Q: The target is a probable glucosyltransferase EpsF homolog from Geomicrobium.

Target sequence: MILVVLGTQELPFTRLLEQVNNLKEKGVIEEEIIVQNGHTPADQFAHLNATPFFSYDEMSELYDQASVIISHGGTGSLITGIKKNKPVIAVARLSQHGEHNDDHQTEIVAQFKETEHIIASDSLEEDIKRAFAGFKPAPYESGQTQIITMIRNYINNI

Starting minibinder: MTLEEIKKEMREIAEAIKVLLKQMEAIHALRPEDIASKKERAKAQLAKYTAFHNRYVAVLRLIRRYEELRRML

A model of the two together, with the target as the first chain:
């Protein structure tokens, strides 16, 4: 099962749902697709089983059942999948498409991609292939002490 | 950009990093493991990681800009 997570943003993310639905229609995706669609209308998409919001326990169960997570660039949604050791594909909401008020999600996605915690590219189809080919997310050990030490050393030496 | 404008922006970036670092230290000091409810503990742990990580991303962006400006000197 593939879990698609759009989060709670009130602006629509129809672009992602359209891409996922089209890939299912074309047979690129063979798995069942469950969508947490939030405020994005989804009734027009024949291949998507959408629910606006799940409870915390329901979401936790869906993450556990999922073979692959496709998520917007919300930090909470990404970390949840990473901590459950799931392949996570991130697609950032973009202000140019009216999906978010700014492009902050692109920075979040880029950081998790650089540290090999998630999959992200300009091709959802290729990202899905990579996820099913056995992508293993890097462990989410925040290393908060190490990060703090690194930043402190940086600022002390500039 | 003038030399003075570059140096001014570099100083502003350094101060922003110091503010974010102080916030990250405060977030790191939170102890969600002391929460008795398993559900509320898990929720607080996720909130702590999210808050820390968002600030770390901001610091990395500021460091990148600082280094760009430094190369202009």
């Amino acid at each position: 099962m593939i879990l698609v997570v759009l989060g709670t943003q009130e602006l629509p993310f129809t672009r992602l749902l359209e891409q996922v639905n089209n890939l299912k229609e074309k047979g690129v995706i063979e798995e069942e697709i469950i969508v947490q669609n939030g405020h994005t209308p989804a009734d027009q998409f024949a291949h998507l089983n959408a629910t606006p919001f799940f409870s915390y326990d329901e979401m936790s169960e869906l993450y556990d059942q999922a073979s692959v997570i496709i998520s917007h660039g919300g930090t909470g949604s990404l970390i949840t999948g990473i901590k459950k050791n799931k392949p996570v594909i991130a697609v950032a909401r973009l202000s140019q498409h009216g999906e978010h008020n700014d492009d902050h999600q692109t920075e979040i996605v880029a950081q998790f991609k650089e540290t090999e915690h998630i999959i992200a590219s300009d091709s959802l189809e290729e990202d899905i292939k990579r996820a099913f080919a056995g992508f293993k997310p890097a462990p989410y050990e925040s290393g908060q002490t190490q990060i703090i030490t690194m930043i402190r050393n940086y600022i002390n030496n500039i | 950009m003038t030399l003075e404008e570059i140096k001014k922006e570099m100083r502003e970036i350094a101060e922003a990093i110091k503010v974010l670092l102080k916030q990250m230290e405060a977030i790191h000091a939170l102890r969600p493991e002391d929460i008795a409810s398993k559900k509320e503990r898990a929720k607080a742990q996720l909130a702590k990681y999210t808050a820390f990580h968002n600030r770390y991303v901001a610091v990395l962006r500021l460091i990148r800009r600082y280094e760009e400006l430094r190369r202009m000197l």

A: All structures here are computer models, and the effects on binding are predicted from them, not measured.

Q: What does changing the binder's glutamate 25 to glutamine do?

A: Predicted affinity is about the same, so the starting design remains the reference, the best so far. In helix 1, Glu25 rests against target Ile148 and forms a salt bridge with target Arg152. Neutral glutamine keeps only the packing, which suggests the charge pair adds little.

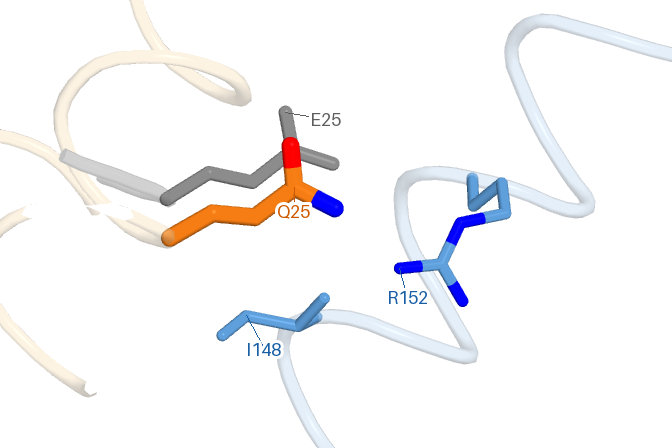
Glutamate 25 to glutamine, with the old side chain gray, the new one orange, and target Ile148 and Arg152 blue. In every panel, a dashed line is a polar contact in that particular model; the discussion ignores those that don't recur across predictions.

Q: And lysine 7 to glutamate, in the same helix?

A: The replacement is predicted to be tolerated. Neither side chain holds a lasting contact with the target. Elsewhere, binder Leu46 picks up target Gly76 and binder Val57 picks up target Ile108, without evident benefit. Variants that merely tie are not carried forward.

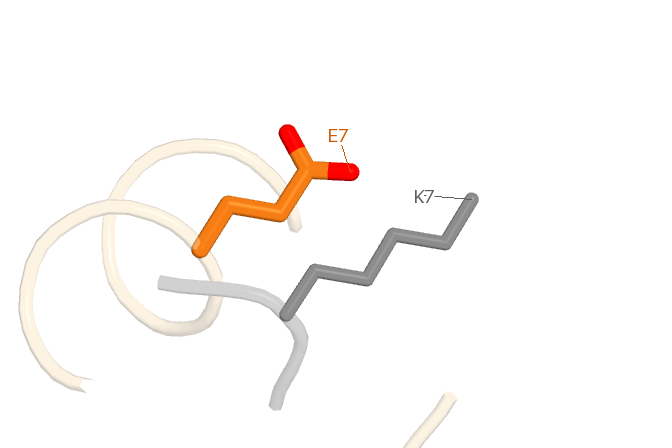
Lysine 7 to glutamate, with no target residue near enough to show.

Q: What about arginine 61 to lysine, in helix 2?

A: It comes out level in the prediction. Both residues lie against target Glu107, but lysine trades arginine's salt bridge there for a hydrogen bond to target His104. Binder Leu46 also gains contact with target Gly76.

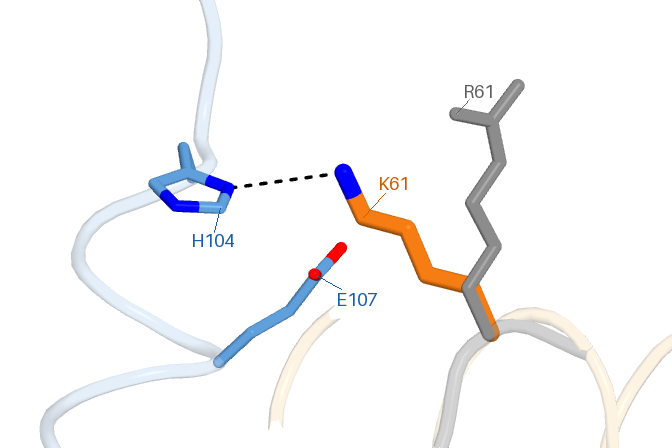
Arginine 61 to lysine near target His104 and Glu107, with the old binder laid onto the new pose.

Q: How does tyrosine 66 to tryptophan fare?

A: Predicted binding is essentially unchanged. Late in helix 2, either ring meets target Ile158, so the larger one finds no new partner. The binder's neighboring Glu67 loses its packing against target Tyr154.

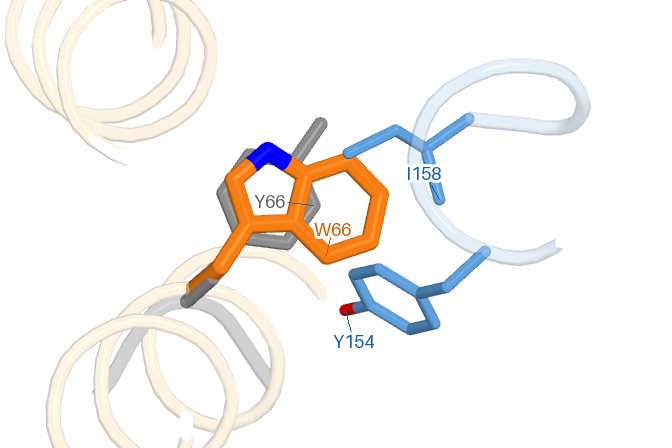
Tyrosine 66 to tryptophan beside target Tyr154 and Ile158.

Q: What happens with alanine 14 to valine?

A: The prediction hardly moves. This helix 1 position only grazes target Ile155 and Ile158, and valine's extra bulk does not close the gap. Binder Arg61 also stops packing against target Glu107.

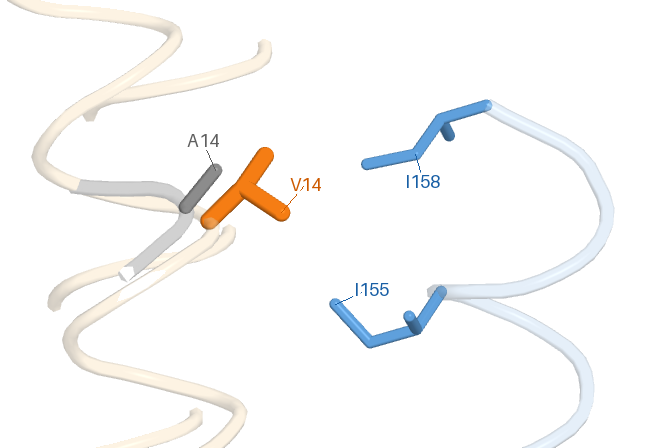
Alanine 14 to valine near target Ile155 and Ile158.

Q: And arginine 61 to glutamate?

A: This charge reversal is predicted to be tolerated. The salt bridge and packing with target Glu107 disappear, leaving a faint touch on target His104. Since lysine and glutamate both match arginine, the position seems to contribute little.

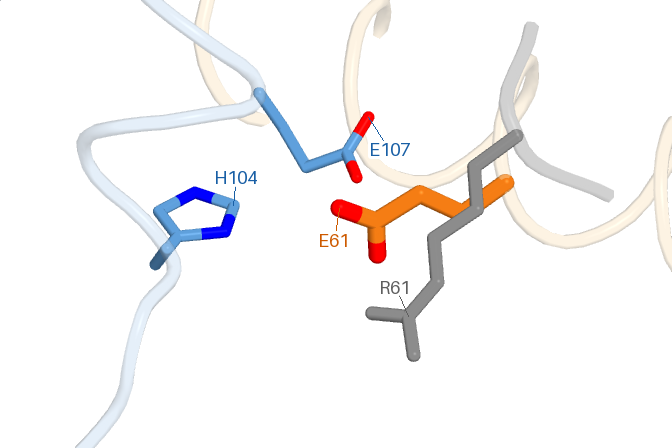
Arginine 61 to glutamate with target His104 and Glu107.

Q: What comes of tyrosine 66 to arginine?

A: Predicted affinity stays about where it is. Arginine's long chain reaches target Tyr154 as well as Ile158, so a ring appears unnecessary here. Target Tyr154 gains packing from binder Ile17 and loses it from binder Glu67, while binder Val57 meets target Ile108.

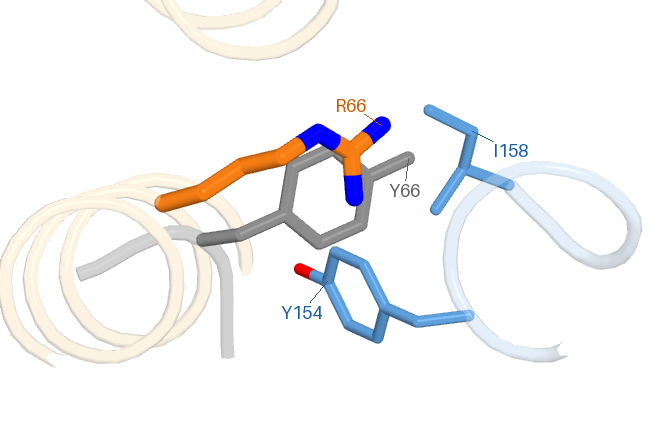
Tyrosine 66 to arginine beside target Tyr154 and Ile158.

Q: How about lysine 39 to glutamate, in helix 2?

A: It ties with the reference in the prediction. Lys39 only brushes target Tyr56 and Asp57. Glutamate puts a negative charge near that aspartate, but any repulsion seems small, perhaps because water screens such a loose contact.

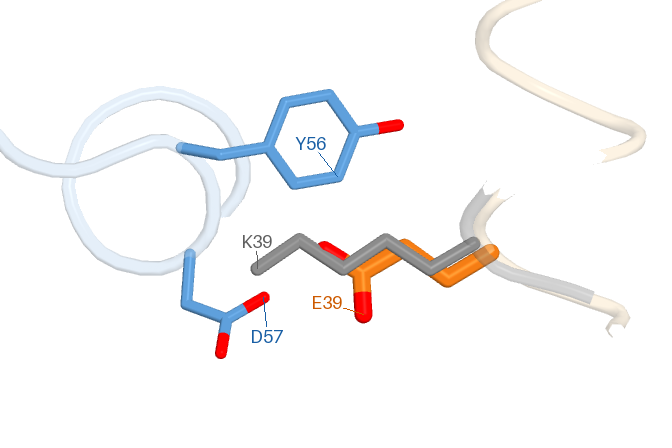
Lysine 39 to glutamate near target Tyr56 and Asp57.

Q: What does asparagine 54 to serine do?

A: Predicted binding is much the same. Asn54, midway along helix 2, hydrogen-bonds to target Thr75, whereas the shorter serine has no consistent target partner. That bond looks dispensable.

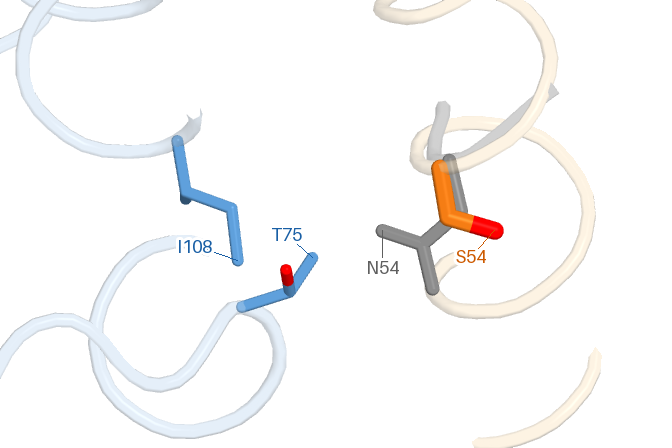
Asparagine 54 to serine with target Thr75 and Ile108.

Q: And alanine 42 to glutamate?

A: Predicted affinity is higher, and this variant becomes the reference. From helix 2, alanine scarcely reaches target Tyr56. Glutamate is longer, carries a carboxylate well suited to a tyrosine hydroxyl, and forms a hydrogen bond with that residue. The bond plausibly explains the gain, though binder Tyr49 also settles against target Ser142.

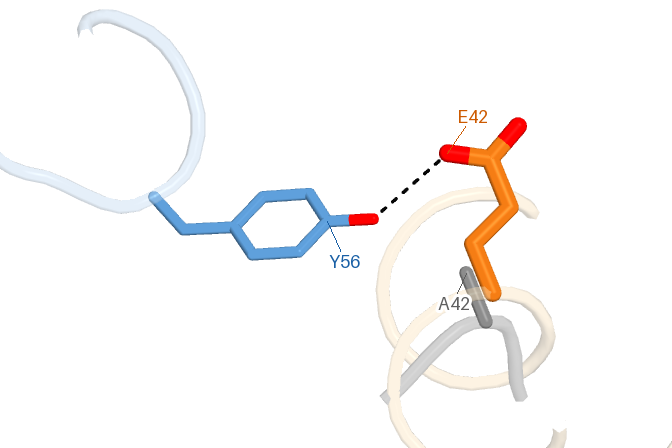
Alanine 42 to glutamate beside target Tyr56.

Q: With Glu42 in place, what about methionine 24 to leucine?

A: It is predicted to be neutral, so methionine stays. In helix 1, Met24 leans on target Ile151, while the shorter, branched leucine only skims target Ile148 and Ile151. A snug fit here does not appear essential.

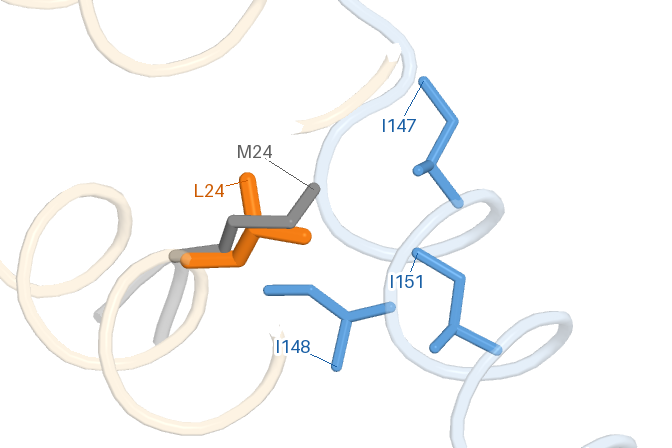
Methionine 24 to leucine near target Ile147, Ile148 and Ile151.

Q: How does leucine 46 to tryptophan turn out?

A: It comes out behind in the prediction and is dropped. Leu46, in helix 2, fits against target Gly76 and Ile79. Tryptophan instead contacts target Thr75, Ile108, Gln111 and Phe112. Meanwhile, target Tyr56 loses its hydrogen bond with binder Glu42 and its packing with binder Lys39 and Lys43. The bulky ring may shift the binder, costing more than its new contacts return.

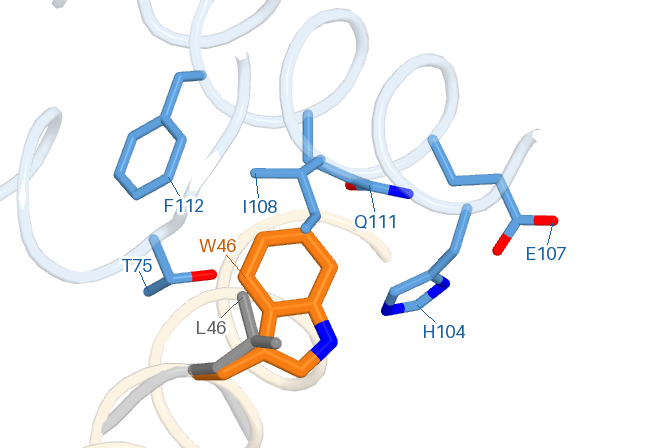
Leucine 46 to tryptophan near target Thr75, Ile108, Gln111 and Phe112, with the old binder laid onto the new pose.

Q: And leucine 46 to methionine?

A: Predicted binding is far weaker, so leucine stays. Its fit against target Gly76 and Ile79 gives way to glancing contact with target Ile79 and Thr80, and binder Tyr49 leaves target Ser142. Taken with tryptophan, this suggests that being hydrophobic is not enough and that the site suits leucine's compact, branched shape.

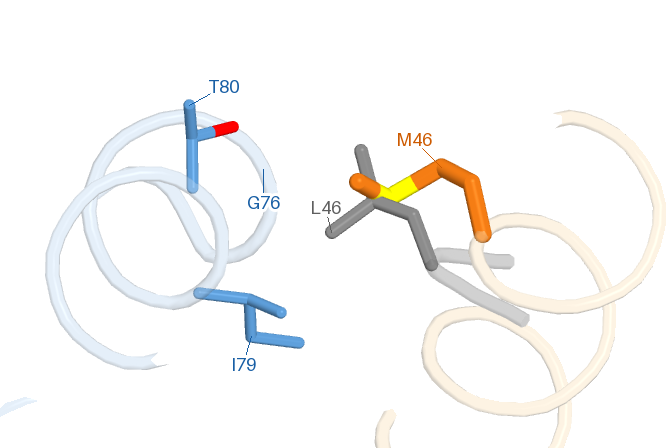
Leucine 46 to methionine with target Gly76, Ile79 and Thr80.

Q: What is the effect of isoleucine 63 to methionine?

A: There is no clear change in predicted affinity, and the reference stands. Ile63, in helix 2, touches target Tyr154, and flexible methionine extends that contact to target Met150 and Ile151. The contacts do not explain why wider coverage brings no gain.

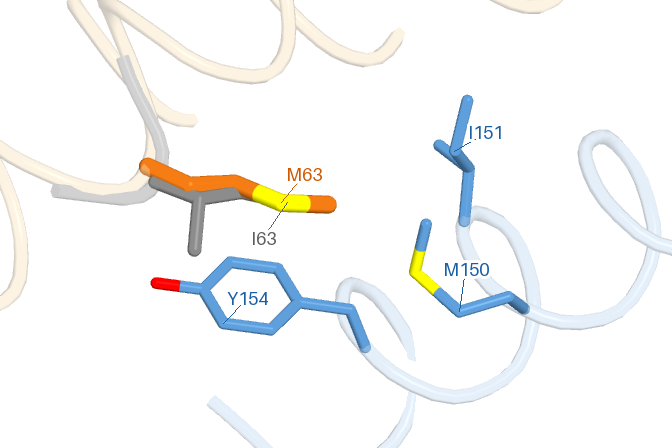
Isoleucine 63 to methionine beside target Met150, Ile151 and Tyr154.

Q: What about lysine 18 to methionine?

A: It is predicted to be tolerated, without an advantage worth keeping. Either side chain reaches from helix 1 to target Ile155, so the contact probably relies on the nonpolar chain more than the charge. Binder His53 additionally meets target Gln111.

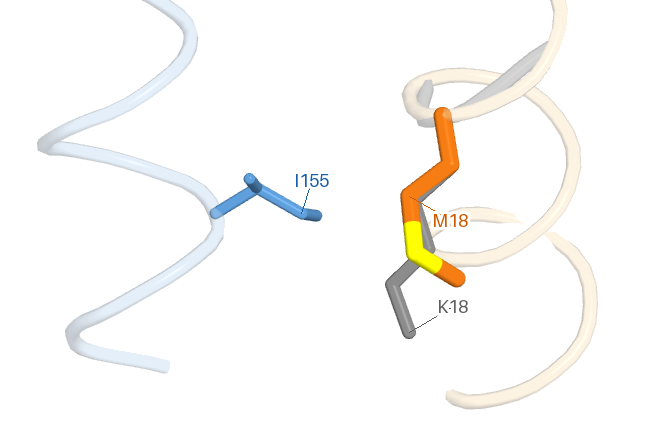
Lysine 18 to methionine next to target Ile155.

Q: And changing the binder's own tyrosine 56 to leucine?

A: That is predicted to be severely damaging, and tyrosine is retained. This helix 2 residue spans target Ile147 and Met150, whereas leucine reaches only Ile147. Binder Glu42 also loses its bond to target Tyr56, and binder Val57 leaves target Gln111, although binder Lys39 gains target Asp57. The large ring may help seat the whole helix.

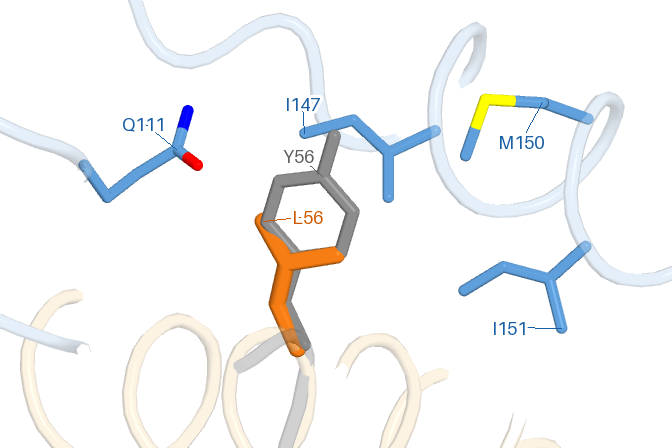
Binder tyrosine 56 to leucine near target Gln111, Ile147, Met150 and Ile151.

Q: How does tyrosine 49 to aspartate fare?

A: Predicted binding is far stronger, making this variant the reference. Tyr49, in helix 2, lies against target Ile79, Lys83, Tyr140 and Ser142. Aspartate keeps the Tyr140 contact, forms a salt bridge with Lys83 and hydrogen-bonds to target Gln144. This largely polar patch seems to prefer a small, charged partner to a ring. Binder Thr50 also gains target Gly76. Binder Tyr56 loses target Met150, so that loss alone is unlikely to explain the leucine result at position 56.

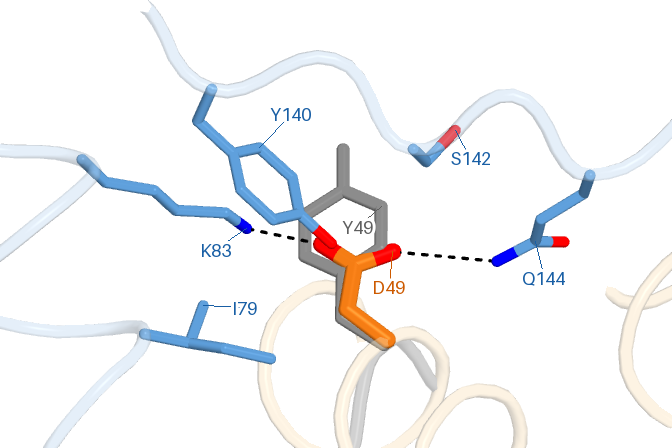
Tyrosine 49 to aspartate among target Ile79, Lys83, Tyr140, Ser142 and Gln144.

Q: Which design is best overall?

A: The one combining alanine 42 to glutamate with tyrosine 49 to aspartate. It comes out far ahead of the start in the prediction, and its interface is modelled with confidence.

Its sequence: MTLEEIKKEMREIAEAIKVLLKQMEAIHALRPEDIASKKEREKAQLAKDTAFHNRYVAVLRLIRRYEELRRML

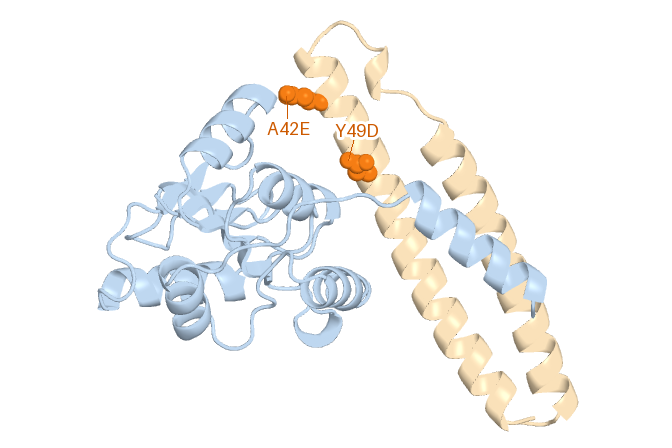
The whole final complex, with the target pale blue, the binder pale orange, and binder Glu42 and Asp49 as orange spheres.

Q: What does this target want from a binder?

A: The predictions favor acidic side chains where they find specific partners: binder Asp49 with target Lys83 and Gln144, and binder Glu42 with target Tyr56. They also favor compact leucine at binder position 46, against target Ile79, and the large tyrosine ring at binder position 56, against target Ile147.

In the model, binder Ile17, Leu21, Phe52 and Val59 cover the target's hydrophobic stripe of Ile147, Ile148, Ile151 and Ile155, while binder His28 hydrogen-bonds to target Gln144 and Thr145. No variant tests those binder residues, so their importance is inferred. The replacements tried at binder positions 7, 14, 18, 24, 25, 39, 54, 61, 63 and 66 make little predicted difference, even when contacts come or go. What the predictions argue against is tryptophan or methionine at binder position 46, and leucine at 56.